Interviewer: The target is the 16S rRNA methyltransferase RsmD from a Bacillota bacterium: MRIIAGVAKGRRLKTPKGLQTRPTSARVRESLFNILGSRIIDRAFLDLFAGSGVLGIEALSRGAARCVFIEKQPRNAQLIRENLAISGLAELAQVYTMDVLKGISVLGRKGETFSVITLDPPYGSPMAQRTIDALVQWDLCPAGGLIIVEHSAKDLIEPGEDKGFDLWRRESYGGTSLSFFVRGGGELSS

The starting design is a 66-residue minibinder: MIDELKEVLVKFVEKKGDDYSEEELKEIFDEAAEFIKKSGKLDPEEIETIAEFYYQEKLNRRRRKQ

The predicted pose of the binder on its target:
């Protein structure tokens, strides 16, 4: 698995072992970052359910100022740290081995915000919607910011419209979808 | 709440085995304790979550100092 663009382009990242972990495909990653464009440059990125860390590391490689990774599985969190070392981007990263909802609550109490937030929870799980609800509750995504969900094309994911998020884009790649929700009232929404 | 923080951090040290120095453990405790004091009333689960976060924050800083 290779970083597609930026300062770490071409670096080969380690992949998870076993059948229960599936990294985001290069096709999906390329499409994601093409849509994001310059929106990540000099911004904070939050990689939830981070797995191998490939999304957050790609963001850092392409110019994100920093990335926070939350991954519940200790083995995957160690993989993220190894991949940060391989990429040379560890100084811009923080890795937390903890439950995503718990990590969000602490980040929120600290007043942290992230212009771009990705989540790739298990397909068919209620965790996608629960995580969006927590991000809204704890106000981690500022005006004009983006929450991006990788989910099964069969899943219904709602934007949390009572809190000012709107569906901006939904892209399909076979049985996988990316849904982009934008926080309204921002100056970055153009 | 501070007594609960100490108990939780001792548990993390015993269970996780990250080989933190005495100074590093003091820093973890001091930072978490200050955050807890600023946060108002917290239940025991919230204290444990904050302790878990700050315990790992020191590991993040170790990596950046290589």
């Amino acid at each position: 698995m290779r970083i597609i663009a930026g300062v770490a382009k071409g670096r080969r990242l380690k992949t998870p072992k076993g059948l229960q972990t599936r990294p985001t495909s290069a096709r999906v990653r390329e499409s994601l970052f093409n849509i994001l464009g310059s929106r990540i440059i000099d911004r904070a990125f939050l990689d939830l359910f981070a797995g191998s860390g490939v999304l957050g590391i790609e963001a850092l490689s392409r110019g994100a100022a920093r990335c926070v990774f939350i991954e519940k599985q200790p083995r995957n969190a160690q993989l993220i740290r190894e991949n940060l070392a391989i990429s040379g981007l560890a100084e811009l990263a923080q890795v937390y081995t903890m439950d995503v909802l718990k990590g969000i609550s602490v980040l929120g109490r600290k007043g942290e915000t992230f212009s771009v937030i990705t989540l790739d929870p298990p397909y068919g799980s209620p965790m996608a919607q629960r995580t969006i609800d927590a991000l809204v509750q704890w106000d981690l995504c500022p005006a004009g910011g983006l929450i991006i969900v990788e989910h099964s094309a069969k899943d219904l994911i709602e934007p949390g419209e009572d809190k000012g998020f709107d569906l901006w884009r939904r892209e399909s790649y076979g049985g996988t979808s990316l849904s982009f929700f934008v926080r309204g009232g921002g100056e970055l929404s153009s | 709440m501070i007594d609960e923080l100490k108990e939780v951090l001792v548990k993390f040290v015993e269970k996780k085995g990250d080989d933190y120095s005495e100074e590093e453990l003091k820093e973890i405790f001091d930072e978490a304790a200050e955050f807890i004091k600023k946060s108002g009333k917290l239940d025991p689960e919230e204290i444990e979550t904050i302790a878990e976060f700050y315990y790992q924050e020191k590991l993040n800083r170790r990596r950046r100092k290589q």

Where do they meet?

Designer: Mainly along the binder's third helix. It crosses a target strand, Ala93 to Thr97, and a helical patch where Val106 and Leu107 lie among the basic Lys102, Arg109 and Lys110. Every structure and outcome here comes from computer prediction, not from experiment.

Interviewer: What about Arg64Lys? That binder arginine, late in helix 3, rests against target Glu91.

Designer: It is expected to make little difference, so the starting design remains our template. Lysine only grazes the target's Ala90, Glu91, Ala93 and Gln94, but keeps the positive charge.

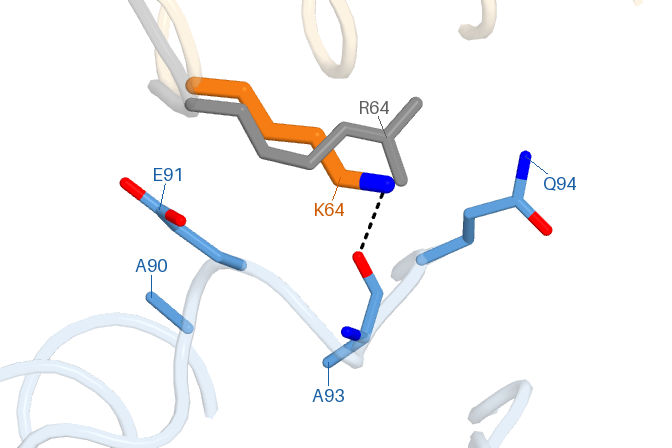
Arg64Lys, with the old side chain gray, the new one orange, and target Ala90, Glu91, Ala93 and Gln94 blue. Dashes in these pictures mark polar contacts in a single prediction; the description keeps to bonds found in a majority of the models.

Interviewer: And Phe53His with Leu59Gln? Both are in helix 3, where Phe53 contacts target Tyr96, Val106, Leu107 and Lys110, and Leu59 has no lasting partner.

Designer: Together they are expected to hurt badly, and no reliable binding arrangement emerges. Polar histidine probably suits that hydrophobic patch poorly, though this variant can't separate the changes.

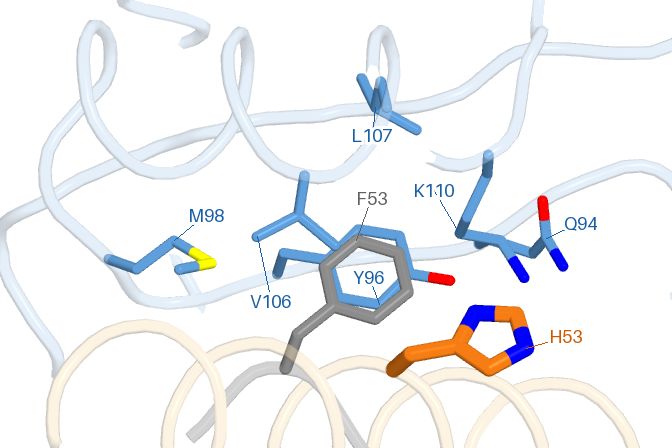
Phe53His overlaid on the template's pose, near target Tyr96, Val106, Leu107 and Lys110.

Interviewer: In helix 2, Ser39 just brushes target Arg109. What does Ser39Tyr do?

Designer: The prediction is about even, so serine stays. Tyrosine lies against Arg109 and hydrogen-bonds to its backbone, without apparent benefit.

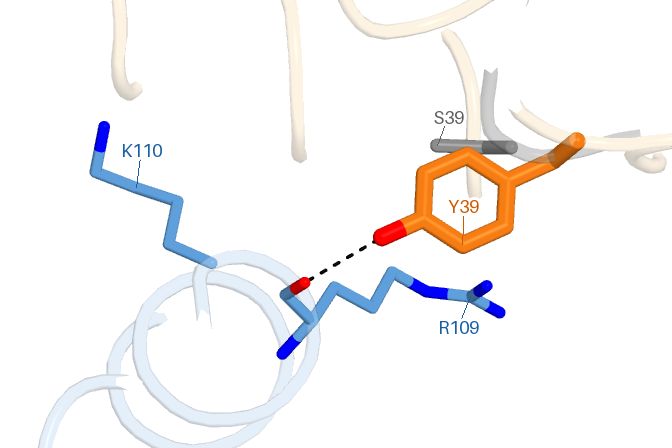
Ser39Tyr beside target Arg109 and Lys110.

Interviewer: Asn60, in helix 3, touches target Gln94 and hydrogen-bonds to the Val95 backbone. How about Asn60Gln?

Designer: No real shift is expected, and it isn't adopted. Glutamine keeps that bond and adds packing on Val95, while binder Arg64 gains a bond to the Ala93 backbone. Either amide seems able to read this strand.

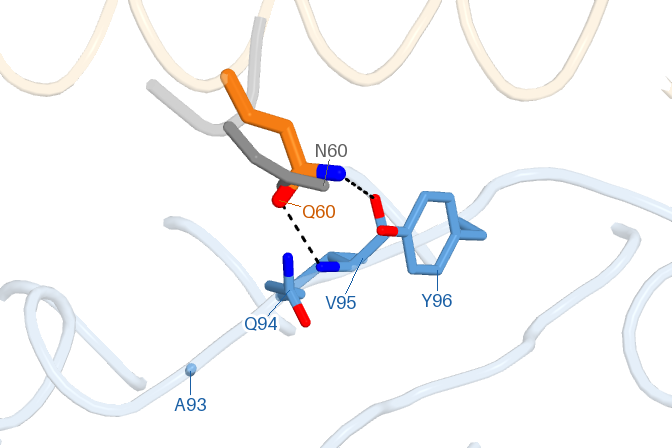
Asn60Gln along target Ala93 to Tyr96.

Interviewer: What of Phe35Val, in helix 2, where the ring leans on target Arg109 and Lys110?

Designer: That is expected to help, and it becomes the template. Valine retains only Arg109, but binder Ser39 now packs against that arginine and hydrogen-bonds to it, and Glu45 pairs with target Lys102. Binder Glu52 loses its contact with Met98, and Tyr54 its bond to Lys110. The smaller side chain may let helix 2 settle differently.

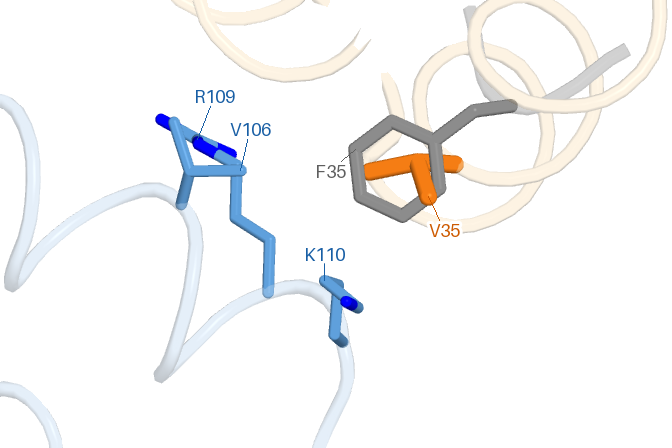
Phe35Val near target Val106, Arg109 and Lys110.

Interviewer: Then Glu45Ala, which removes that salt bridge between helix 3 and target Lys102?

Designer: It is expected to help, so it joins the template. Alanine makes no stable target contact, so contacts don't explain the gain. Perhaps its preference for helices outweighs an exposed salt bridge.

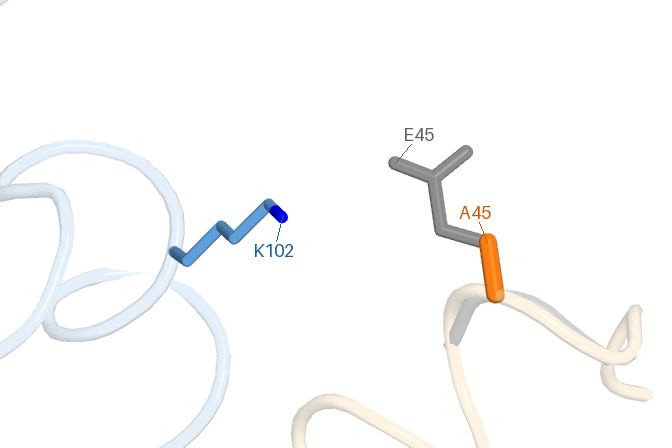
Glu45Ala opposite target Lys102.

Interviewer: Leu59 still has no regular target partner. What happens with Leu59Ile?

Designer: We keep leucine, because this change is expected to hurt. Isoleucine skims target Arg81, and binder Glu52 regains Met98. The cost may be internal, since side chains branched near the backbone fit helices less well.

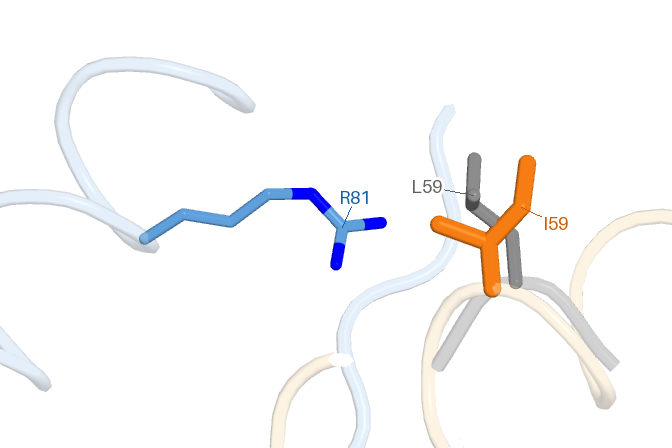
Leu59Ile near target Arg81.

Interviewer: Gln56, midway along helix 3, sits on target Tyr96 and Thr97 and hydrogen-bonds to the Thr97 backbone. And Gln56Arg?

Designer: It is expected to hurt severely, so glutamine stays. The binder can no longer be placed with confidence. A longer, charged side chain probably can't reproduce the amide's close fit.

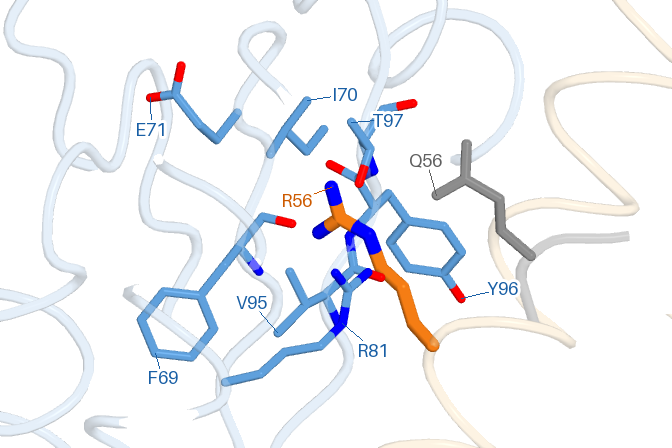
Gln56Arg overlaid on the template's pose, near target Arg81, Val95, Tyr96 and Thr97.

Interviewer: How does Lys58Gln fare, at a helix 3 position with no persistent target contact?

Designer: It comes out roughly level and isn't retained. Glutamine finds no partner either, which probably explains why, although binder Asn60 loses some packing on Val95.

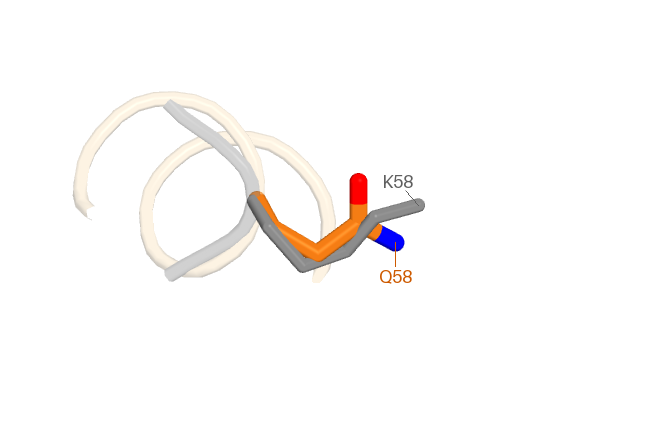
Lys58Gln, with no target residue near enough to draw.

Interviewer: What about Ser39Ala, now that the serine touches and hydrogen-bonds to target Arg109?

Designer: Here it is expected to hurt, so serine remains. Alanine hardly reaches Arg109, and the missing hydroxyl may be the cause.

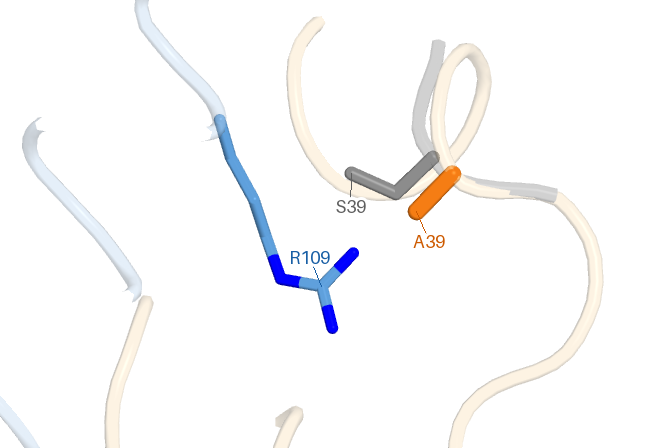
Ser39Ala beside target Arg109.

Interviewer: Take Arg63Met with Arg64Gln, at the end of helix 3. Arg63 lies against target Arg81, positive beside positive. Arg64 touches Ala90 and Glu91 and hydrogen-bonds to the Ala93 backbone.

Designer: The pair is expected to help, and both enter the template. Met63 nestles among target Arg81, Leu84, Ala90, Ala93 and Val95. Gln64 keeps the Glu91 contact and the Ala93 bond, and binder Glu52 returns to Met98. Trading charge repulsion for hydrophobic packing is a plausible reason, but neither change can be credited alone.

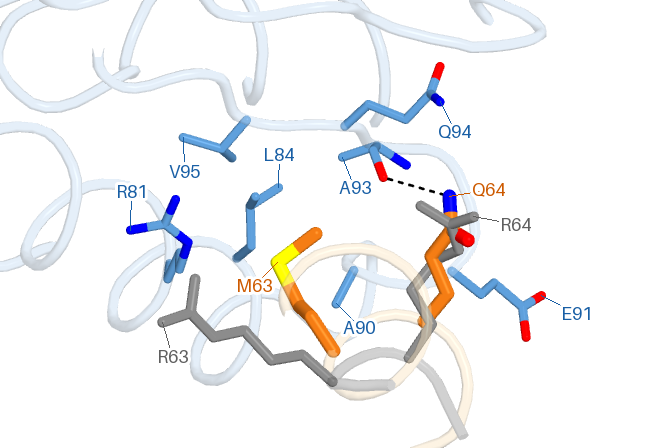
Arg63Met and Arg64Gln among target Arg81, Leu84, Ala90, Glu91, Ala93 and Val95.

Interviewer: In this template Leu59 rests on target Arg81. What does Leu59Ile do here?

Designer: Again it is expected to hurt, and is left out. Isoleucine touches Arg81 too, so helix preference or side-chain shape is a likelier cause than lost contact.

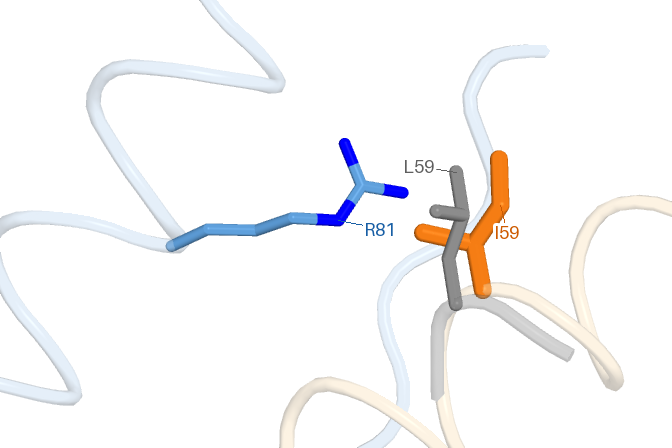
Leu59Ile against target Arg81.

Interviewer: And Gln64Lys, where glutamine contacts target Glu91 and bonds to the Ala93 backbone?

Designer: Glutamine stays, as lysine is expected to hurt greatly. It keeps Glu91 but loses the bond, and binder Met63 loses Ala93 and Val95. Lysine was harmless next to Arg63, so the damage may come from unsettling the methionine.

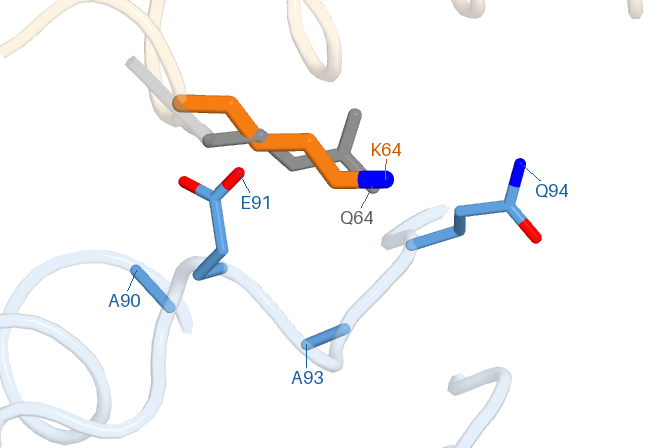
Gln64Lys near target Ala90, Glu91, Ala93 and Gln94.

Interviewer: Ser39 still contacts and hydrogen-bonds to target Arg109. How does Ser39Ala go in this template?

Designer: This time the expected effect is negligible, and the template stands. Alanine again scarcely meets Arg109, and binder Ile50 loses its contact there. The serine's value seems to depend on context, in a way these contacts don't explain.

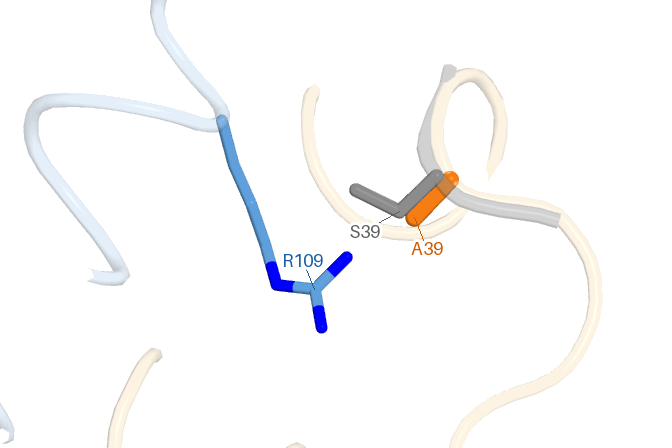
Ser39Ala next to target Arg109.

Interviewer: What about Tyr20Lys with Gln64Lys? Tyr20 is in a binder loop with no consistent target contact, while Gln64 holds target Glu91 and the Ala93 backbone.

Designer: This variant is expected to hurt a great deal, and is dropped. Lys20 gains no partner. Lys64 keeps Glu91 and even the backbone bond, yet Met63 again loses Ala93. That points to disturbed methionine packing more than the bond. Gln64Lys alone does similar damage, so Tyr20Lys can't be judged.

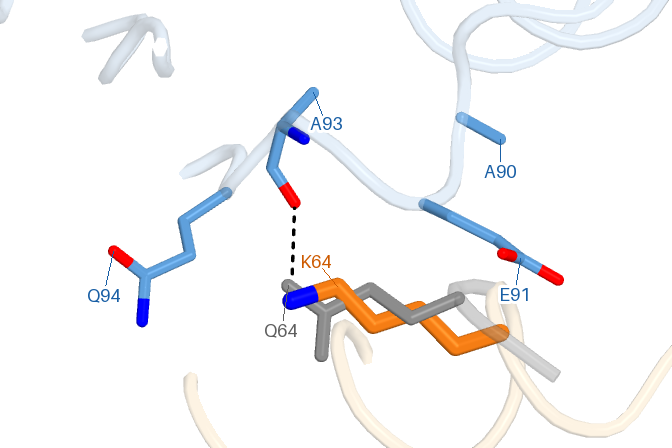
Gln64Lys beside target Ala90, Glu91, Ala93 and Gln94.

Interviewer: And Phe53Glu? The ring now contacts target Tyr96, Met98, Val106, Leu107 and Lys110.

Designer: It is expected to hurt sharply, with no dependable docking, so phenylalanine stays. Despite the nearby lysine, burying a carboxylate on this hydrophobic patch is probably too costly.

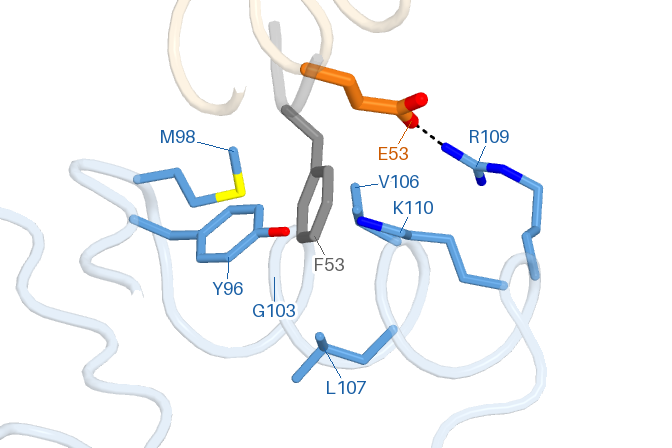
Phe53Glu amid target Tyr96, Met98, Val106, Leu107 and Lys110.

Interviewer: Which design comes out best overall?

Designer: The one carrying Phe35Val, Glu45Ala, Arg63Met and Arg64Gln. It is predicted to be far better than the start, with a confidently modelled interface: MIDELKEVLVKFVEKKGDDYSEEELKEIFDEAAEVIKKSGKLDPAEIETIAEFYYQEKLNRRMQKQ

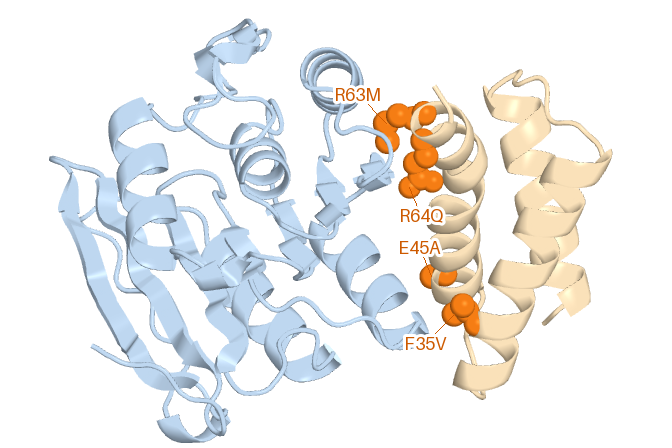
The final complex, with the target pale blue, the binder pale orange and the side chains that differ from the start as orange spheres.

Interviewer: So what does this target want from a binder?

Designer: The predictions favor a helix that pairs hydrophobic anchors with neutral amides. Binder Phe53 covers the patch around target Tyr96, Val106 and Leu107, and Met63 fits beside Leu84, Ala93 and Val95. Gln56, Asn60 and Gln64 hydrogen-bond to the target's backbone at Thr97, Val95 and Ala93, with glutamine also tolerated at 60. Target Arg109 is held by binder Val35, Ser39, Ile50 and a salt bridge from Glu46.

They also favor valine over phenylalanine at binder position 35, alanine over glutamate at 45, and leucine over isoleucine at 59. They argue against glutamate, and probably other polar residues, at 53, against arginine at 56, and against lysine at 64 once Met63 is present.